# Side-chain changes in a nanobody directed at a Zavarzinia HIRAN domain-containing protein

The starting design is a nanobody (VHH) of 120 residues, modelled against a HIRAN domain-containing protein from Zavarzinia. All structures and effects on binding described here are a prediction model's estimates, and none has been measured.

Target sequence: MRNVDGSSRQQILTRCRAGDPVELRPEPTNPHDSNAVAVYVSGRQVGYVSRQKAPRILRDIECSRIIFVSVYKVSGGTKEKPSRGIVLYVAVRA

Starting nanobody: QVQLQESGGGLVQPGGSLRLSCTASESISNFYLMGWYRQISGKERELVARIRIKVGSTDYSDSVKGRFTITRDNTKNTVYLQMNSLKRGDTAVYYCNAMEWRPGYLENIWGQGTQVTVSS

Co-folded model of the target and the binder:
């Protein structure tokens, strides 16, 4: 997967650290999922919120319930699982 | 700072119609959402209708489905609320709302409101 500027999402993930601020961007024009929510760190896309969680996250965004989003951990990048993933902490008001 | 100007409010009899307009002071083509909320006297502000600007998909509260229609005109930076079959319970101050992309967050922008009164 690639960002618009040609950077690799896997390469960006190697620089992500727990506590880094995260931006969630709805992609209503996404041809594969109108509920798609892109995940950005440091102005570059690193992935998407899972299809299972995206509708709830999108509702929270649209109802202004998101307080902040940060990196909880970066997973993978080992011999057994060479591809990296990202786990987010999402703070939501009641 | 983006400004939202509402117009079209007023006094109307039950069963009547009104069209509200909300014009932004700059282009709405990159806004995420625009819509209408209302505040009935003594109650909290509630969603009426909203439209996702880029794709045109809409949400309506149950109390207005089938009676109100939200539309957009990107060339005029304006969102409209066509209100048909008005009831006394629709009496409220109607506020335009927009969500605009800013670096790192979505910013909520509010108009000052326009009064709609449904009375005979």
């Amino acid at each position: 997967m690639r960002n618009v500027d040609g950077s690799s999402r896997q390469q960006i993930l190697t620089r992500c650290r727990a506590g880094d601020p995260v931006e969630l961007r709805p992609e209503p024009t996404n041809p594969h999922d109108s509920n798609a929510v892109a995940v950005y760190v440091s102005g570059r896309q690193v992935g998407y919120v899972s299809r299972q969680k995206a509708p709830r996250i999108l509702r929270d965004i649209e109802c202004s319930r998101i307080i902040f989003v940060s990196v909880y951990k970066v997973s993978g990048g080992t011999k057994e699982k060479p591809s990296r993933g990202i786990v987010l902490y999402v703070a939501v008001r009641a | 700072q983006v400004q939202l100007q509402e117009s079209g409010g007023g006094l109307v009899q039950p069963g009547g119609s009104l069209r509200l307009s909300c014009t932004a002071s700059e282009s709405i083509s990159n806004f995420y959402l625009m819509g209408w909320y209302r505040q009935i006297s003594g109650k909290e502000r509630e969603l009426v209708a909203r439209i996702r600007i880029k794709v045109g998909s809409t949400d309506y509260s149950d109390s207005v489905k089938g009676r109100f229609t939200i539309t957009r005109d990107n060339t005029k930076n304006t969102v409209y609320l066509q209100m048909n079959s008005l009831k006394r319970g629709d009496t409220a101050v109607y506020y335009c709302n927009a969500m605009e992309w800013r670096p790192g967050y979505l910013e909520n922008i509010w108009g000052q409101g326009t009064q709609v009164t449904v009375s005979s």

Numbering is sequential along each chain and follows no antibody scheme. The nanobody gathers around the target's helical Glu62. Tyr32 and Leu33 of CDR1 and Met99 of CDR3 lie against this glutamate, while Arg50 and Arg52 of CDR2 form salt bridges with it, and the nanobody's acidic Asp59 sits close by. Tyr32, Val55 and Trp101 cover a neighbouring stretch of the target that includes Arg25, Pro26, Pro28 and Thr29, and Asn108 hydrogen-bonds to the target's Ser64.

Each round alters the reference, meaning the best design so far, and is compared with it.

## Round 1: Y32L

Y32L, in CDR1, comes out behind in the prediction. Tyr32 rests against the target's Pro26 and Pro28 and both touches and hydrogen-bonds to Glu62. With leucine, the nanobody has no reliable placement. Aromatic faces suit proline rings, and leucine offers neither such a face nor a hydroxyl, so either loss could be responsible.

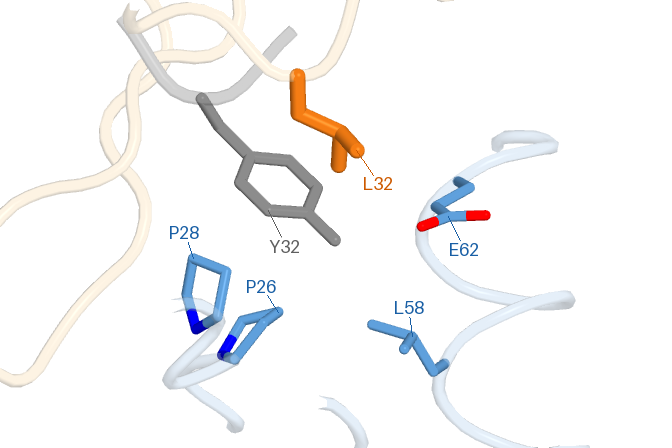
Y32L, with the old side chain in gray, the new one in orange and the target's Pro26, Pro28, Leu58 and Glu62 in blue. Here and below, any dashes link polar atoms that lie close in one sampled model; the text counts only contacts that most of the models share.

## Round 2: G104D/Y105L

The CDR3 pair G104D/Y105L is predicted to bind more weakly. Both original residues only graze the target's Glu23, and the variant's position is uncertain. An aspartate might be repelled by Glu23 or restrict a loop that needs glycine's flexibility, but its effect cannot be separated from that of losing the tyrosine.

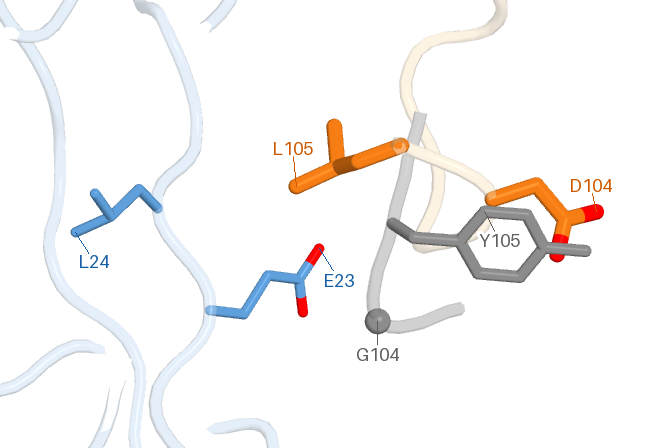
G104D/Y105L laid onto the reference pose, beside the target's Glu23 and Leu24.

## Round 3: V55W

With V55W in CDR2, the design falls behind in the prediction. Valine's small, branched side chain lies against Pro28 and Thr29 in a target loop. The tryptophan variant finds no convincing fit, perhaps because there is too little room for an indole.

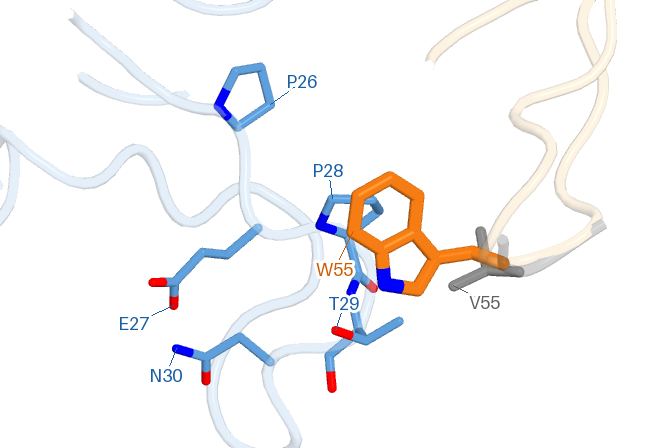
V55W laid onto the reference pose, with the target's Pro26 through Asn30.

## Round 4: Y105F

Y105F leaves predicted binding about the same. Phenylalanine brushes the target's Glu23 as tyrosine does, and the backbone of the nanobody's Gly104 gains a hydrogen bond to that glutamate. The hydroxyl seems dispensable at this edge of the interface, but removing it brings no clear advantage, and Tyr105 is kept.

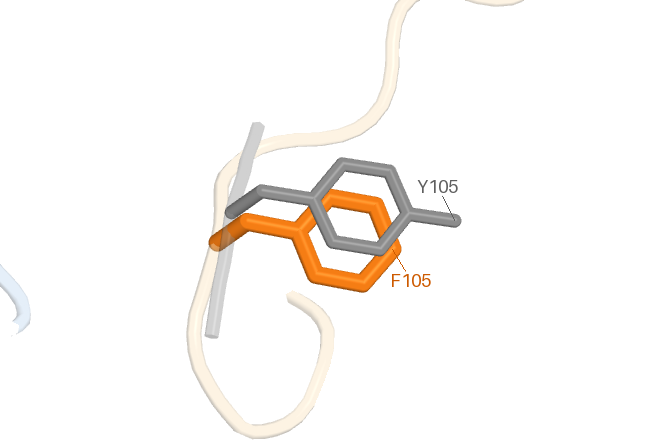
Y105F, with no target residue near enough to be drawn.

## Round 5: L33F

L33F, in CDR1, comes out roughly level with the reference. The new ring lies against the target's Glu62, as leucine does. Elsewhere, the nanobody loses the Arg50 salt bridge and Met99 contact with Glu62, along with the hydrogen bond from Asn108 to the target's Ser64. A larger hydrophobic residue thus appears tolerable, and those interactions may not be essential. Leu33 stays.

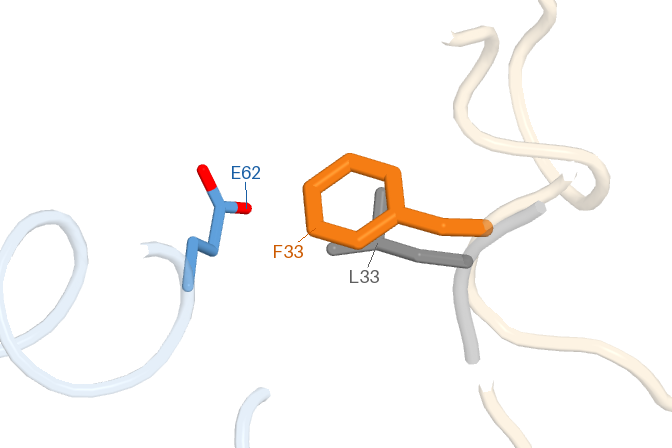
L33F next to the target's Glu62.

## Round 6: Y32R/R102H

Weaker binding is predicted for Y32R/R102H. Arginine could in principle pair with the target's Glu62, but it lacks the tyrosine ring that covers Pro26 and Pro28. In CDR3, Arg102 has only a glancing contact with the target's Glu23. The model cannot place the variant with confidence, and although the tyrosine's loss is the likelier cause, either change may contribute.

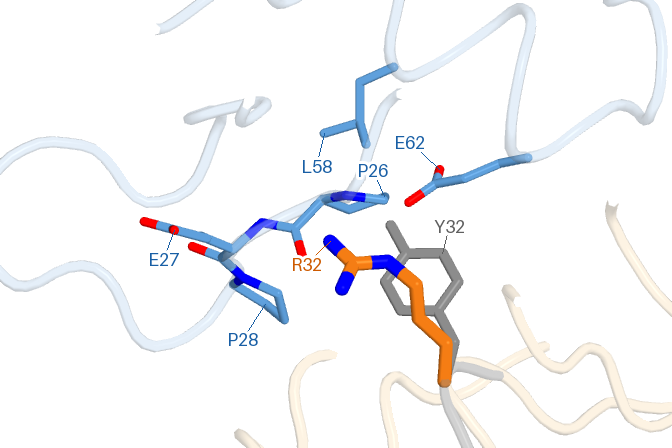
Y32R laid onto the reference pose, among the target's Pro26, Glu27, Pro28, Leu58 and Glu62.

## Round 7: Y32W

The Y32W variant trails the reference in the prediction. Tryptophan keeps an aromatic face and a hydrogen-bond donor, yet no dependable pose remains. Together with the leucine result, this suggests that bridging the target's prolines and Glu62 requires tyrosine's particular shape and hydroxyl position.

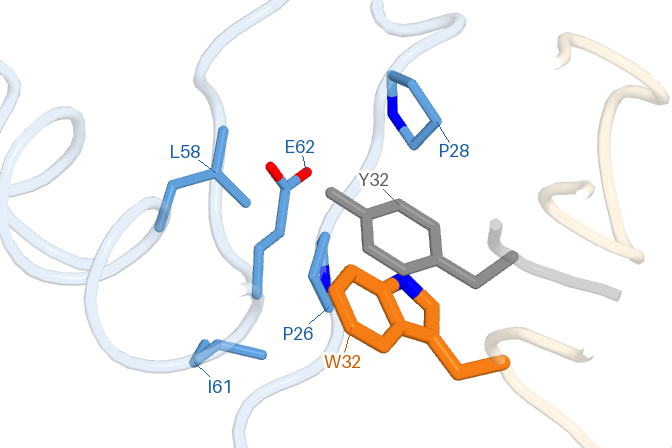
Y32W with the target's Pro26, Pro28, Leu58, Ile61 and Glu62.

## Round 8: L33E

L33E is predicted to bind more weakly. It puts a carboxylate where leucine touches the target's Glu62, and the complex becomes poorly defined. Since phenylalanine is tolerated here, the probable difficulty is placing one negative charge against another in a spot suited to a nonpolar side chain.

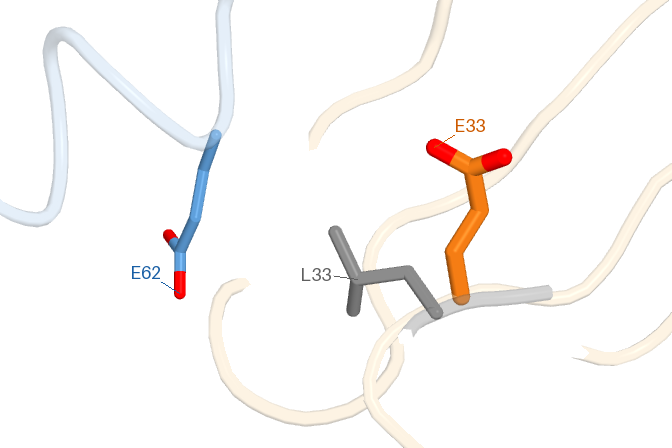
L33E beside the target's Glu62.

## Round 9: Y32D/Y105K

Combining Y32D/Y105K puts the design behind in the prediction. Asp32 gives up the ring against the target's prolines and brings a like charge toward Glu62. Lys105 might complement the target's Glu23, but without a trustworthy pose no such pairing can be established. The result agrees with the other Tyr32 replacements and says little about lysine alone.

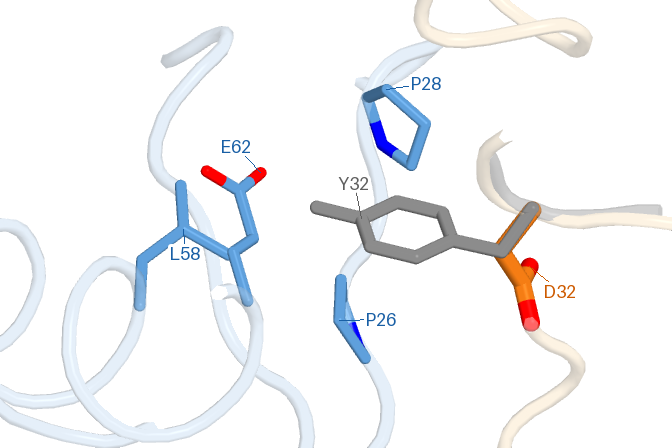
Y32D laid onto the reference pose, near the target's Pro26, Pro28, Leu58 and Glu62.

## Round 10: M99Y

For M99Y, in CDR3, the prediction is weaker binding. Methionine lies along the target's Glu62, whereas the tyrosine variant does not settle into a clear position. A flexible chain can plausibly adapt to the crowded surroundings of the glutamate where a rigid ring cannot.

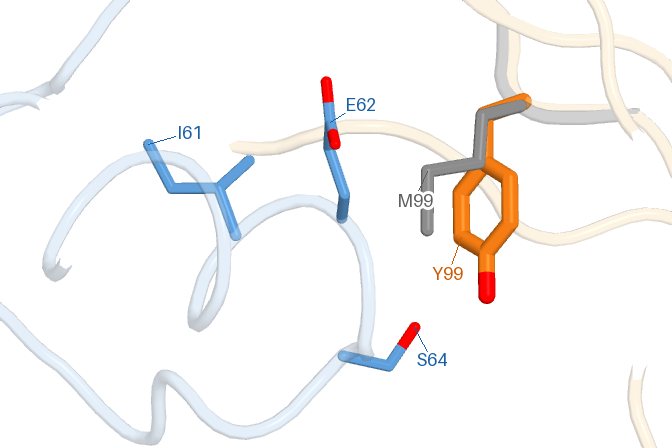
M99Y laid onto the reference pose, with the target's Ile61, Glu62 and Ser64.

## Round 11: N108H

N108H, also in CDR3, comes out behind in the prediction. Asn108 hydrogen-bonds to the target's Ser64, and with histidine the docking is uncertain. That bond also disappears in round 5 at no evident cost, so its loss is an incomplete explanation. The imidazole's bulk or an effect on loop shape may matter more.

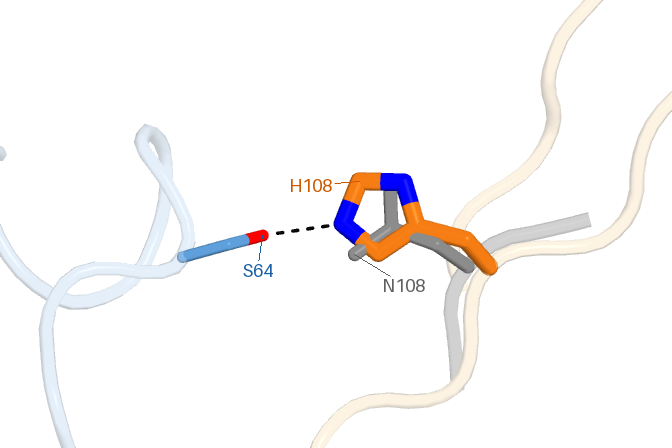
N108H next to the target's Ser64.

## Round 12: K54Q

K54Q, in CDR2, is predicted to bind more tightly. Lysine just reaches the target's Thr29, while glutamine skims both Thr29 and Pro28. In CDR3, Leu106 also comes to rest against the target's Pro26. A neutral amide may suit this uncharged loop segment better, although such light contacts do not fully explain the gain. This variant becomes the reference.

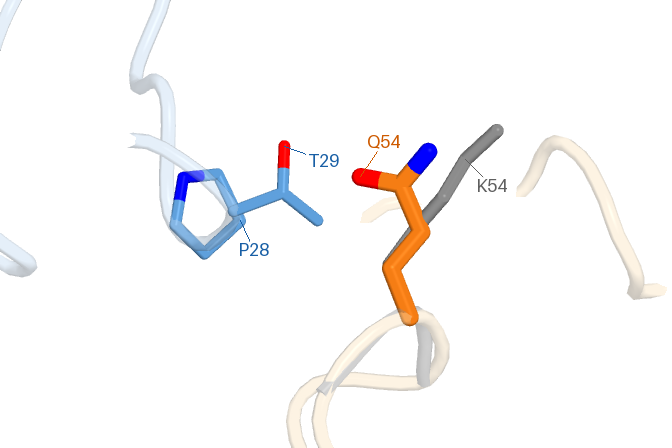
K54Q with the target's Pro28 and Thr29.

## Round 13: Y32V/M99Y

Y32V/M99Y falls far behind the new reference in the prediction. Valine has neither tyrosine's reach across the target's prolines nor its ability to hydrogen-bond to Glu62, and Tyr99 repeats a change that is unfavourable alone. No credible pose is found. Both changes disturb the surroundings of Glu62, and their shares of the loss are unknown.

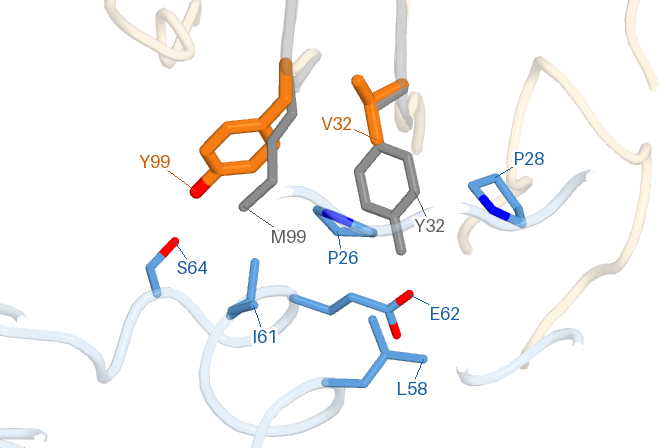
Y32V/M99Y laid onto the reference pose, with the target's Pro26, Pro28, Leu58, Ile61, Glu62 and Ser64.

## Round 14: R52H/Y105N

Much weaker binding is predicted for R52H/Y105N. Arg52 forms a salt bridge with the target's Glu62, which a shorter, mostly neutral histidine is unlikely to reproduce. Asn105 removes a ring from the fringe of the site, near the target's Glu23. The variant's placement is unreliable, and the salt bridge is the more obvious suspect, though it is not tested separately.

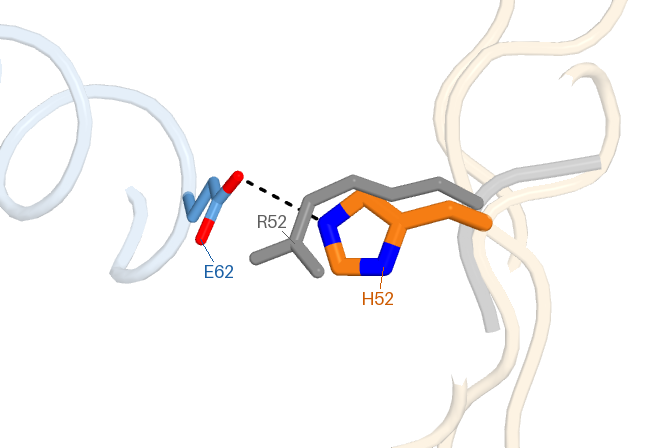
R52H beside the target's Glu62.

## Round 15: R50I/W101F

R50I/W101F comes out far ahead in the prediction. In CDR2, Ile50 keeps contact with the target's Glu62 but gives up arginine's salt bridge and its hydrogen bond to the Glu62 backbone. The framework now joins in: Tyr37 hydrogen-bonds to that backbone, and both Tyr37 and Leu47 meet the target's Cys63. In CDR3, Phe101 retains tryptophan's contacts with the target's Arg25 and Pro26 and adds Pro28. Val55 loses touch with the target's Thr29, and Asn108 loses its bond to Ser64.

The smaller side chains may let the nanobody seat more closely, with Arg52 still balancing the glutamate's charge. Neither change can be credited alone, and both pass into the reference.

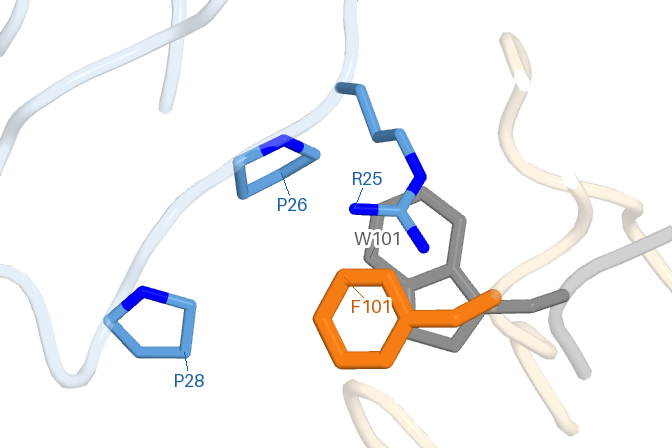
W101F against the target's Arg25, Pro26 and Pro28.

## Round 16: R52L/L106R

The pair R52L/L106R is predicted to bind far more weakly. Leu52 removes a positive charge near the target's Arg59, but also the remaining salt bridge to Glu62. Arg106 replaces a hydrophobic contact on the target's Pro26 with a charged group. The model reaches no firm arrangement, and either change could account for this.

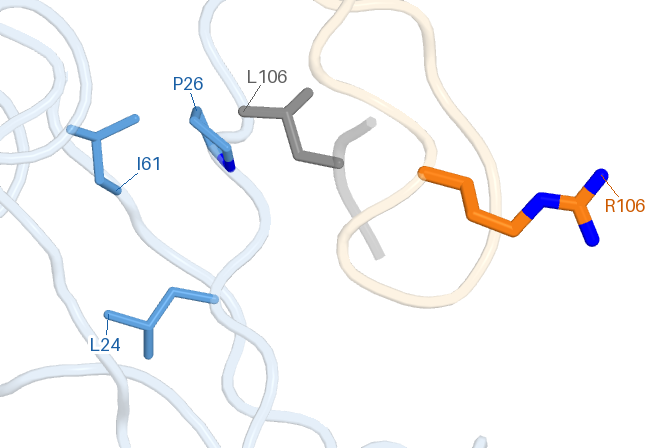
L106R laid onto the reference pose, near the target's Leu24, Pro26 and Ile61.

## Round 17: L106K

L106K alone leaves the design far behind in the prediction. Leucine's contact with the target's Pro26 gives way to an ill-defined complex, presumably because a charged amine is costly to bury against a nonpolar surface. Arginine at this position could therefore explain the previous round's loss even without the Arg52 change.

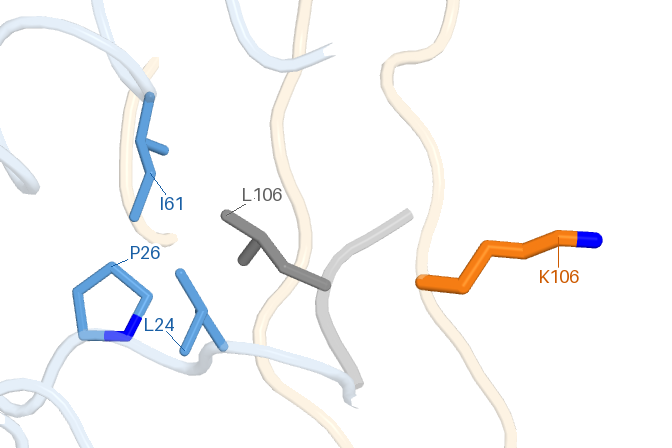
L106K laid onto the reference pose, near the target's Leu24, Pro26 and Ile61.

## The best design and what the target favors

The best design overall is that of round 15, carrying R50I/K54Q/W101F. It is predicted to bind far more tightly than the start, although the modelled interface is only moderately certain.

Final nanobody: QVQLQESGGGLVQPGGSLRLSCTASESISNFYLMGWYRQISGKERELVAIIRIQVGSTDYSDSVKGRFTITRDNTKNTVYLQMNSLKRGDTAVYYCNAMEFRPGYLENIWGQGTQVTVSS

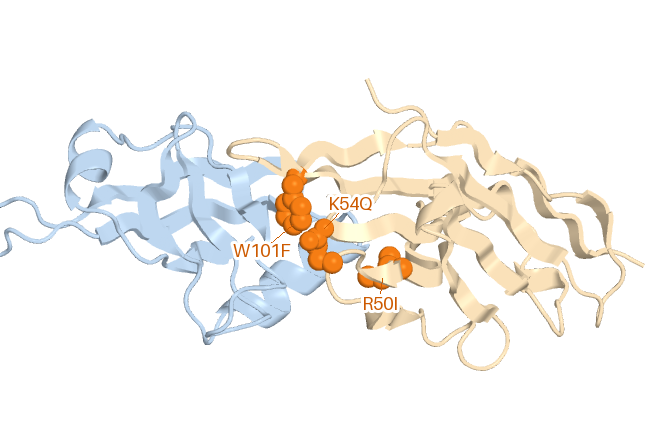
The whole final complex, with the target in pale blue, the nanobody in pale orange and the side chains that differ from the start as orange spheres.

Around the target's Glu62, the predictions favor nonpolar packing combined with well-placed polar partners. The nanobody's Tyr32 supplies a ring and a hydrogen bond, position 33 accepts leucine or phenylalanine, and Met99 lies against both Ile61 and Glu62 of the target. Arg52 provides the salt bridge and is worth keeping, though it is never changed alone. Position 50 can do without a charge: isoleucine there, together with Phe101, accompanies framework contacts from Tyr37 and Leu47 to the target's Glu62 and Cys63. The nanobody's Asp59 pairs with the target's Arg59, and its Trp110 meets Ser64.

Over the target's Pro26 and Pro28, the predictions favor uncharged side chains of modest size, namely Phe101, Leu106 and Val55, with Gln54 at the margin. Nearby, the backbone of the nanobody's Arg102 hydrogen-bonds to the target's Arg25, and position 105, beside Glu23, takes tyrosine or phenylalanine about equally. The changes to avoid, on these predictions, are replacing Tyr32, placing an acid at 33 or a positive charge at 106, and introducing bulkier rings at 55, 99 or 108.